Substitutions in a minibinder against an archaeal elongation factor G domain

The target, an elongation factor EFG domain-containing protein from a Candidatus Lokiarchaeota archaeon: MILICIEFSPFGEMVEIDAQLVLLEPIYQTTIQIPPELIKKALNLLAKYQLKVNKVFQDNEYQTLIDFFMPVRYAMDFTEDIRNKTSGRAFWQNIFHSFQPVPSDIMDTIISDIRFRKGLSW

The starting binder, 88 residues long: DNVRFPKLSRDEQLAYLNSILAELKRFLQEIWDVMQEKRRRGEKVSDRLRGIYNFTFGSIMTVKFLIEMVKKGVKFKAKFERVPVNLH

Modelled complex:
Amino acid sequence: MILICIEFSPFGEMVEIDAQLVLLEPIYQTTIQIPPELIKKALNLLAKYQLKVNKVFQDNEYQTLIDFFMPVRYAMDFTEDIRNKTSGRAFWQNIFHSFQPVPSDIMDTIISDIRFRKGLSW
Amino acid sequence: DNVRFPKLSRDEQLAYLNSILAELKRFLQEIWDVMQEKRRRGEKVSDRLRGIYNFTFGSIMTVKFLIEMVKKGVKFKAKFERVPVNLH
């Protein structure tokens, strides 16, 4: 497994501080498109993943759009769940949005203590 | 010691990132194959194994983004650490 630590420095201060490399994960901005009668199922699924809704928007009589952010590591499981919960009537689009630090509990679950044994300075 | 990414030229950075991307794709396929073998045997795929797969998929997206940043001339520091993981 490859851990990726990144620091973006678009405007470098001339102060020489040891930059702390942070383990980041990519975040999607996701839009799902569903029949309006399925909005409750979609919102319940977002709550299961502890995801906050950015916007709910009824596009027309037959379609509602739900916009939210989610870690890319959720995308496969979420896609499978939304397809099952909507009986294949959901469409979605994922667009890269940003990075955020990987939560420490996720790191412990997936990576174990191997990172700490290698003496990574963070 | 890992390759010191910020000291590489742009072309060297792209070559290195594409090498990392290929490595991640091979690892993703390896995880997938383990998961499929478990399913074929009627065994449950553990949350840990699914987590490793999903995290690796996210890492692939990160490297694809970094390739685009290098192409755009955006400067950044990066470190790539290989960590052994038991898939069985």
């Amino acid at each position: 497994m490859i851990l990726i630590c990144i620091e973006f420095s678009p405007f470098g201060e001339m102060v020489e501080i040891d930059a702390q490399l942070v383990l980041l994960e990519p975040i999607y901005q996701t839009t799902i498109q569903i029949p309006p009668e399925l909005i409750k199922k979609a919102l319940n699924l977002l709550a299961k993943y502890q995801l906050k809704v950015n916007k709910v928007f009824q596009d027309n009589e037959y379609q509602t759009l739900i916009d939210f952010f989610m870690p890319v590591r959720y995308a496969m499981d979420f896609t499978e769940d939304i397809r099952n919960k909507t009986s294949g009537r959901a469409f979605w689009q994922n667009i890269f949005h940003s990075f955020q630090p990987v939560p420490s509990d996720i790191m412990d679950t997936i990576i174990s203590d191997i990172r700490f044994r290698k003496g990574l300075s963070w | 010691d890992n390759v010191r990414f910020p000291k590489l030229s742009r072309d060297e950075q792209l070559a290195y990132l594409n090498s990392i991307l290929a490595e991640l794709k091979r690892f993703l396929q390896e995880i997938w194959d383990v998961m499929q073998e478990k399913r074929r045997r009627g065994e449950k795929v553990s949350d840990r194994l699914r987590g490793i797969y999903n995290f690796t998929f996210g890492s692939i997206m990160t490297v694809k983004f970094l390739i685009e940043m290098v192409k755009k001339g955006v400067k950044f520091k990066a470190k790539f650490e290989r960590v052994p993981v038991n898939l069985h």

The site centered on the target's N-terminal strand, M1 to E7, which paired with a binder strand through backbone hydrogen bonds from K77, K79, E81 and V83. The binder's second helix lay against target M1 and I2. Its third helix covered a hydrophobic surface that included target I4, I6, F96 and F99, and reached the target helix carrying V72, R73, M76 and D77.

All structures and binding effects described here were computed, and experiments might show something different. Each candidate was made from the incumbent, the best design up to that point, and compared with it.

The first candidate carried T62->Y in the binder's third helix, where the threonine packed against target I4 and F99. Predicted affinity fell sharply, and the complex could not be modelled with confidence. A tyrosine ring probably needed far more room than this spot offered.

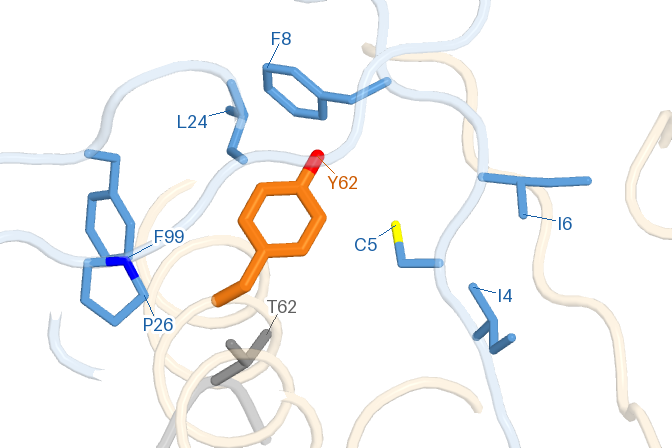
T62->Y near target I4, I6, P26 and F99, with the old side chain in gray, the new one in orange and target residues in blue. In every panel, a dashed line is a polar contact in that particular model; the text goes by what most predictions agree on, which may be fewer bonds.

Next came F27->L in the second helix, whose phenylalanine rested on target M1. This candidate scored far below the incumbent and had no dependable binding pose. Leucine is smaller but still hydrophobic, and the contacts did not explain so large a drop.

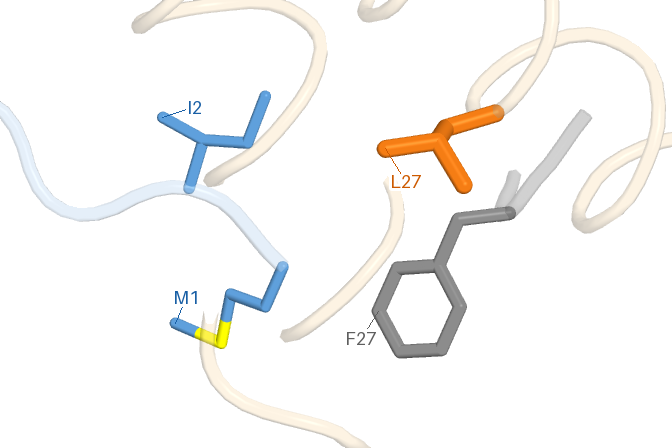
F27->L beside target M1 and I2.

Y53->I + K79->L + E81->I changed both helix and strand. Binder Y53 had touched target M76, K79 had paired with the backbone of C5 and leaned on L21, and E81 had paired with L3 and touched L120. The combination ranked much lower, with its placement on the target uncertain. It removed an aromatic contact and made the strand greasier at once, so no single substitution could be blamed.

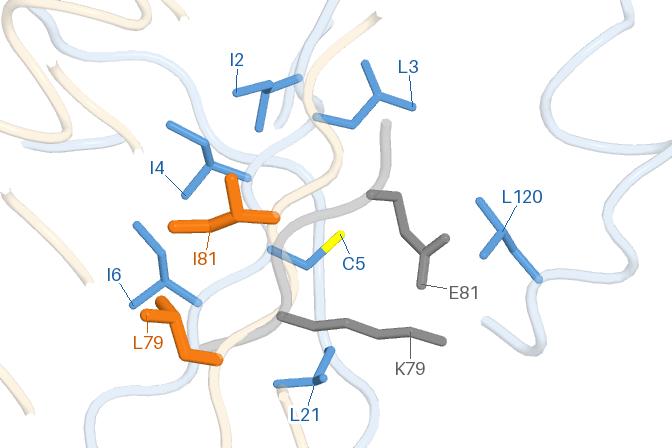
K79->L and E81->I laid onto the earlier design's pose, near target L3, C5, L21 and L120.

In I31->A + K77->R + K79->R, the isoleucine of the second helix had no consistent contact with the target. Binder K77 made a backbone hydrogen bond with target E7, while K79 made one with C5 and touched L21. Predicted affinity rose, and this candidate became the incumbent.

Both arginines kept the strand pairing. R77 added a salt bridge to target E7 and lay against E13 and L21, R79 still touched L21, and A31 stayed clear of the target. Elsewhere, binder R50 lost its salt bridge to target E80. Arginine's long reach and broad charged tip plausibly suited the acidic patch near E7, although the gain belonged to the three substitutions together.

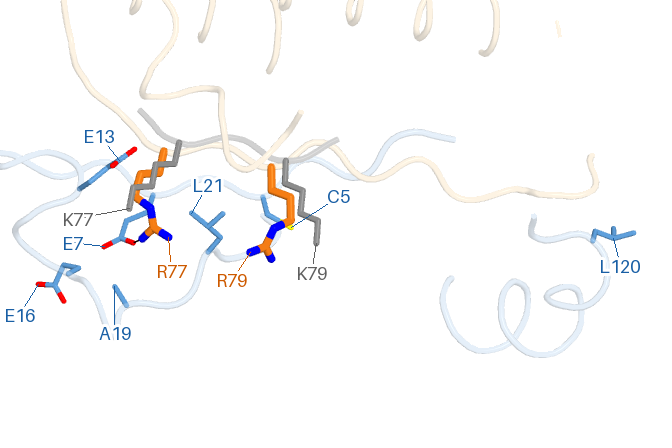
K77->R and K79->R with target C5, E7, E13 and L21.

The following candidate combined N54->R + R77->K + E81->T. Binder N54 packed on target R73 and hydrogen-bonded to D77, R77 held its contacts with E7, E13 and L21, and E81 paired with the backbone of L3. It scored well below the incumbent, and no reliable pose emerged. Placing an arginine beside target R73 or giving up the one at E7 might each have hurt, but neither could be separated from the threonine's effect.

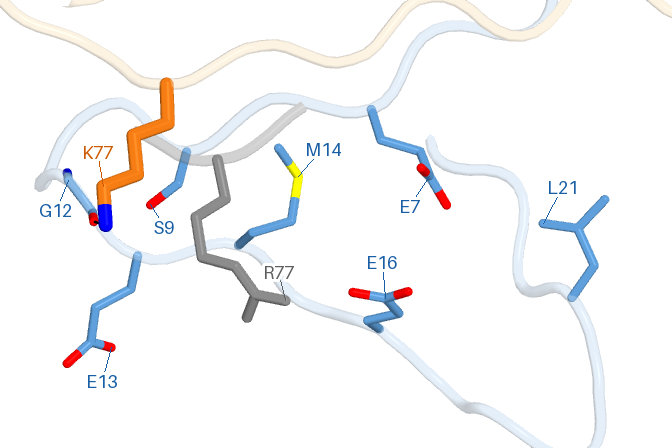
R77->K near target E7, E13 and L21.

L24->M altered a leucine in the binder's second helix that sat against target I2. Predicted affinity decreased. The methionine reached both I2 and I4, and binder M61 picked up a contact with target Y28, so touching more of the target was not enough. A flexible methionine may have filled this space less snugly than a branched leucine.

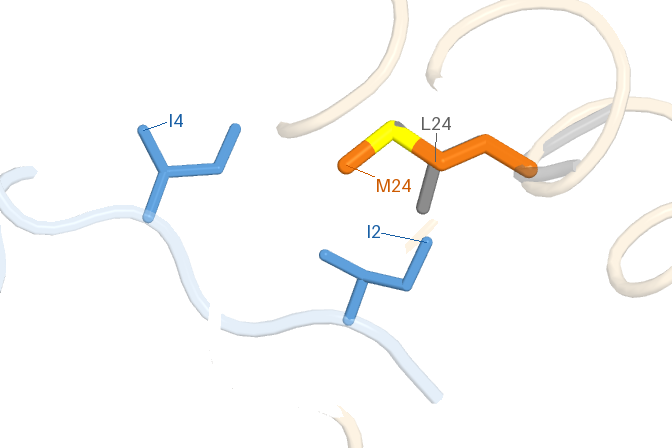
L24->M against target I2 and I4.

With R79->W, the substitution fell on the strand residue that paired with target C5 and brushed L21. The result ranked far lower, without a trustworthy model of the complex. Tryptophan could in principle make the same backbone bond, so the likelier causes were its rigid bulk or the loss of the positive charge.

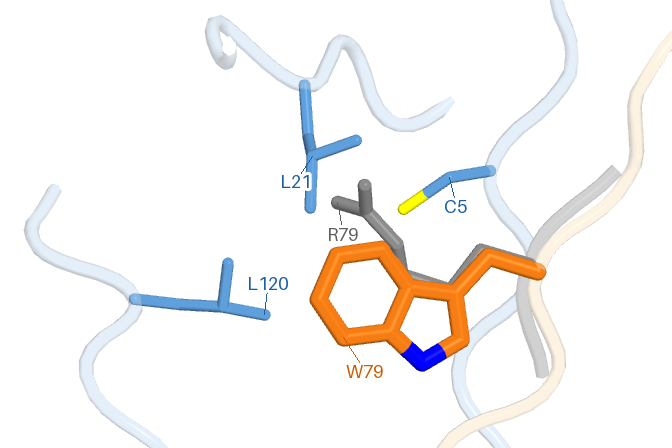
R79->W near target C5, L21 and L120.

L66->F replaced a third-helix leucine that packed on target I6 and F8. A large fall in predicted affinity followed, and the pose became uncertain. The surface there was hydrophobic, which suggests a problem of shape: a flat ring may not have fitted where leucine did.

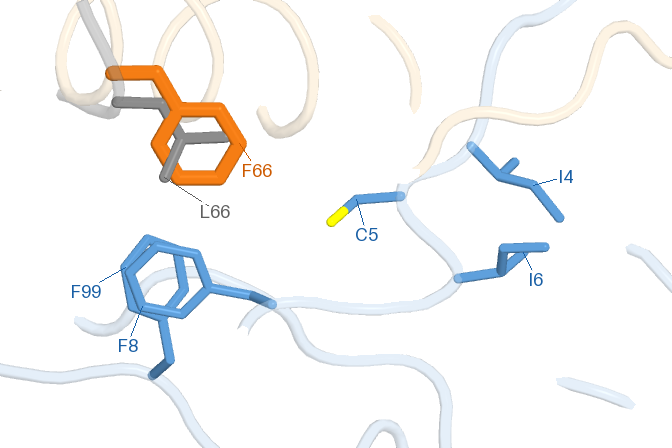
L66->F beside target I6, F8 and F99.

N54->E changed only the binder asparagine that lay on target R73 and hydrogen-bonded to D77. This candidate scored far below the incumbent and could not be placed with confidence. Although glutamate might have paired with R73, it was longer than asparagine, could not donate a hydrogen bond, and would have brought a negative charge close to D77.

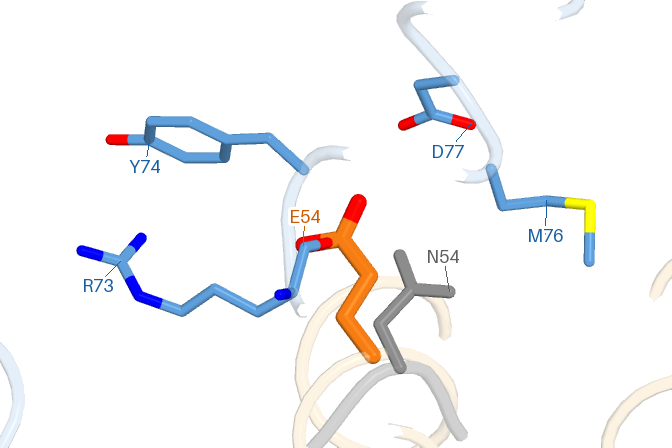
N54->E near target R73, M76 and D77.

F27->L was then tried again, now in the design carrying A31, R77 and R79, where the phenylalanine still rested on target M1. This time predicted affinity increased, and the leucine was carried forward in a new incumbent. It kept the contact with M1, so the contacts explained neither the gain nor the reversal. Position 31 lies about one helical turn away, and its alanine may have changed how residue 27 packed. Alternatively, the arginines may have steadied the complex, or the predictions may simply have varied.

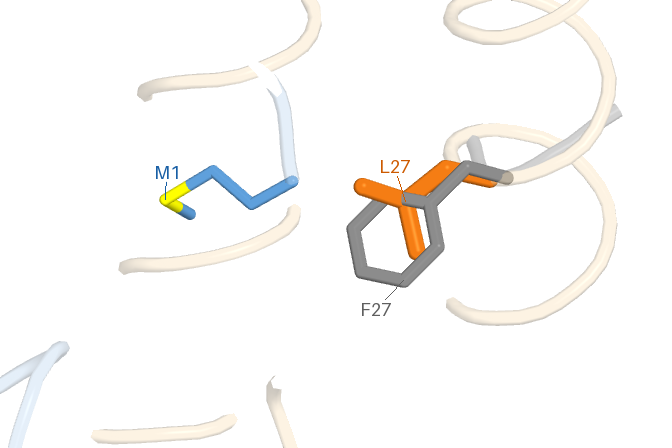
F27->L beside target M1.

V83->Y targeted the far end of the binder strand, where valine paired with the backbone of target M1 and nestled among L3, I111 and F116. Predicted affinity dropped steeply, leaving no convincing pose. Valine favors strands and suits a small hydrophobic hollow, whereas tyrosine probably crowded these neighbors.

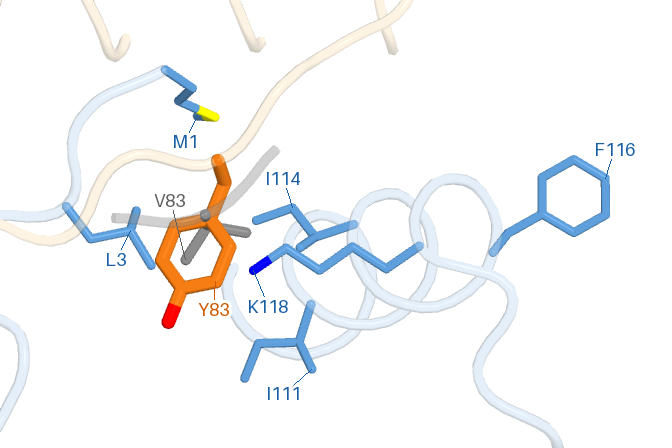
V83->Y among target M1, L3, I111 and F116.

F65->P put proline in the third helix, in place of a ring that packed against target F8, F96 and F99. The candidate ranked much lower, and its binding mode was unresolved. Proline lacks the backbone NH that a helix needs, so it probably distorted the helix as well as leaving the aromatic patch uncovered.

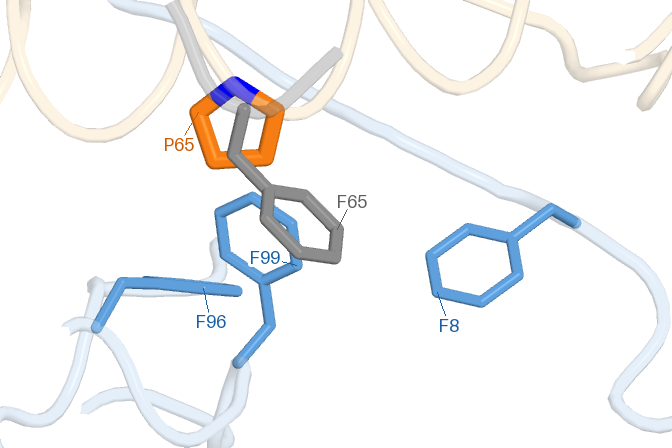
F65->P facing target F8, F96 and F99.

One turn earlier in that helix, M61->V shortened a side chain that then touched target P26 and Y28. It scored above the incumbent and took its place. Valine kept P26 and exchanged Y28 for V72, while binder E81 regained a contact with target L120. A compact, less flexible hydrophobic group may have seated more neatly between P26 and V72.

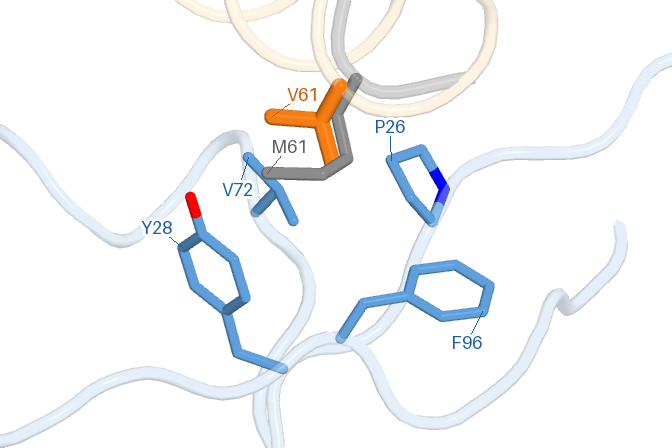
M61->V with target P26, Y28, V72 and F96.

F65->M returned to the binder phenylalanine, which in this incumbent lay on target F96 and F99. Predicted affinity was essentially unchanged, and F65 was retained. The methionine touched only F96, binder M69 gained a contact with target F8, and binder E81 lost L120. Set beside the proline result, this suggested that a sizeable, helix-friendly hydrophobic residue could serve here without being aromatic.

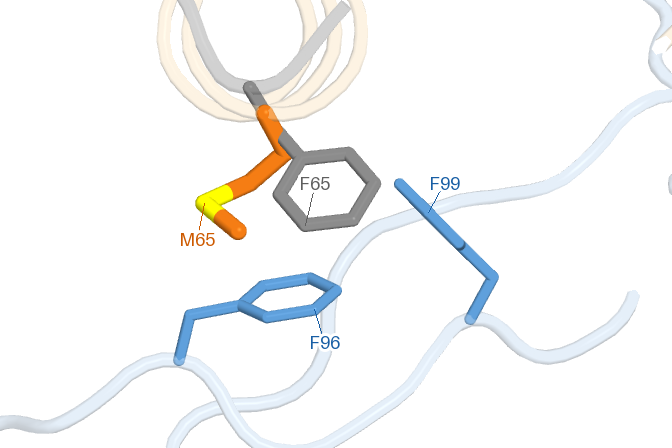
F65->M against target F96 and F99.

R48->T removed a third-helix arginine that, in the incumbent, hydrogen-bonded to the backbone of target I110. Predicted affinity decreased greatly. Threonine made no lasting contact with the target, binder F55 lost M107 and I110, and binder V83 lost I111. The long arginine appeared to tether this target helix, helping the neighboring hydrophobic contacts to form.

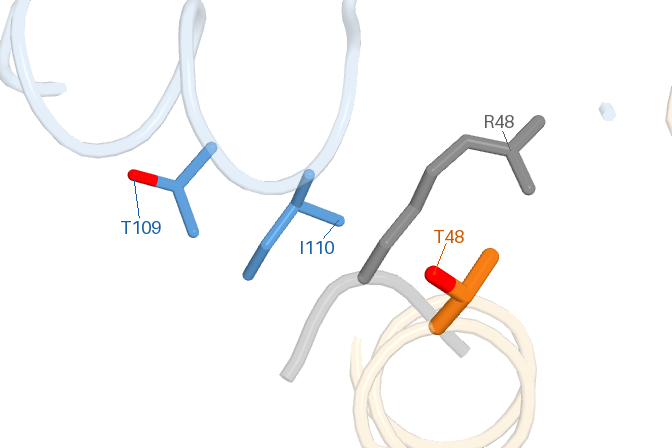
R48->T near target T109 and I110.

T62->I offered another replacement for the binder threonine lying on target I4 and F99. It ranked far below the incumbent, with no well-defined pose. Isoleucine is branched like threonine but somewhat larger, and it has no hydroxyl. Since tyrosine had also fared badly, the position seemed to have little spare room, though threonine's hydroxyl may have mattered too.

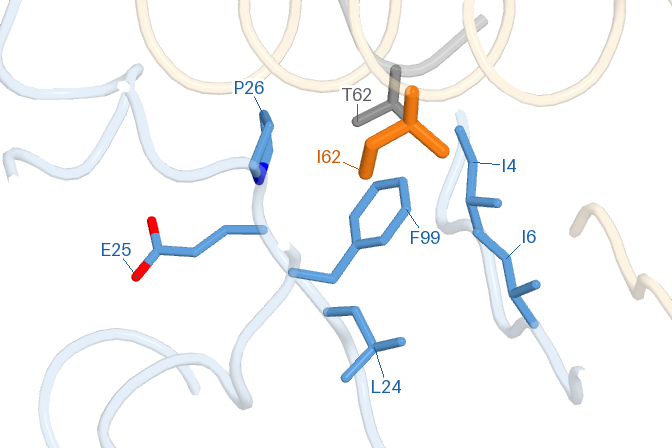
T62->I near target I4, I6, P26 and F99.

E23->S shortened a glutamate in the second helix that packed against target I2. Predicted affinity fell by a wide margin. Serine only grazed I2, and more distant contacts disappeared as well: binder F55 with target M107, E81 with L120, and V83 with F116. The glutamate's carbon stem probably helped cover I2, and serine's weaker preference for helices may have loosened the binder more widely.

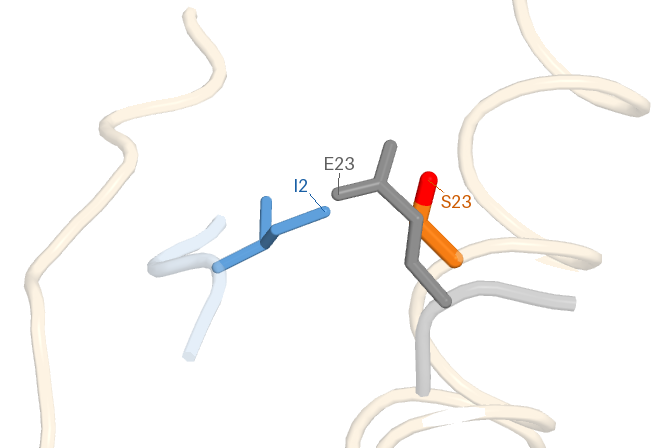
E23->S beside target I2.

N54->K placed a lysine where the binder's asparagine met target R73 and hydrogen-bonded to D77. The candidate ranked lower than the incumbent, even though lysine kept the R73 contact and formed a salt bridge with D77. Every replacement tried here was longer and charged, so a short, neutral amide probably fitted best between these oppositely charged target residues.

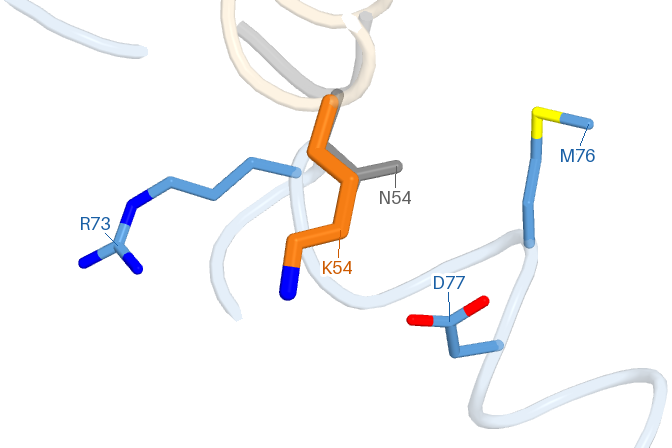
N54->K with target R73, M76 and D77.

The best design overall therefore carried F27->L + I31->A + M61->V + K77->R + K79->R. It ranked far higher than the starting binder, and its interface was predicted with confidence.

Its sequence: DNVRFPKLSRDEQLAYLNSILAELKRLLQEAWDVMQEKRRRGEKVSDRLRGIYNFTFGSIVTVKFLIEMVKKGVKFRARFERVPVNLH

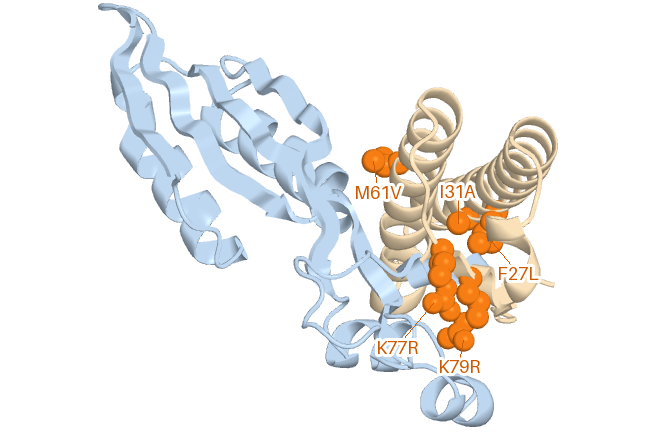
The whole final complex, with the target in pale blue, the binder in pale orange and the side chains that differ from the start as orange spheres.

For this target, the predictions favored a binder strand paired along M1 to E7 through positions 77, 79, 81 and 83. Arginines at 77 and 79 arrived together with A31, and R77 kept its salt bridge to target E7 in the final model. Position 83 did better with a small valine than with tyrosine against target L3, I111 and F116.

On the helices, the predictions favored hydrophobic contacts of carefully matched size: binder L24 and the stem of E23 on target I2, V61 between P26 and V72, T62 on I4 and F99, and L66 on I6. Position 65 accepted phenylalanine or methionine over target F96, and leucine at 27 helped beside M1 only in the later background. Binder F55 covered target L3, V102, M107 and I110, but was never varied. The preferred polar anchors were a long arginine at 48, reaching the backbone of target I110, and a neutral asparagine at 54, bonding to target D77.

The predictions argued against bulkier side chains at 62, 66, 79 and 83, proline at 65, short replacements at 23 and 48, and charge at 54. An added contact or salt bridge did not by itself raise predicted affinity, and the same substitution could rank differently once other positions had changed.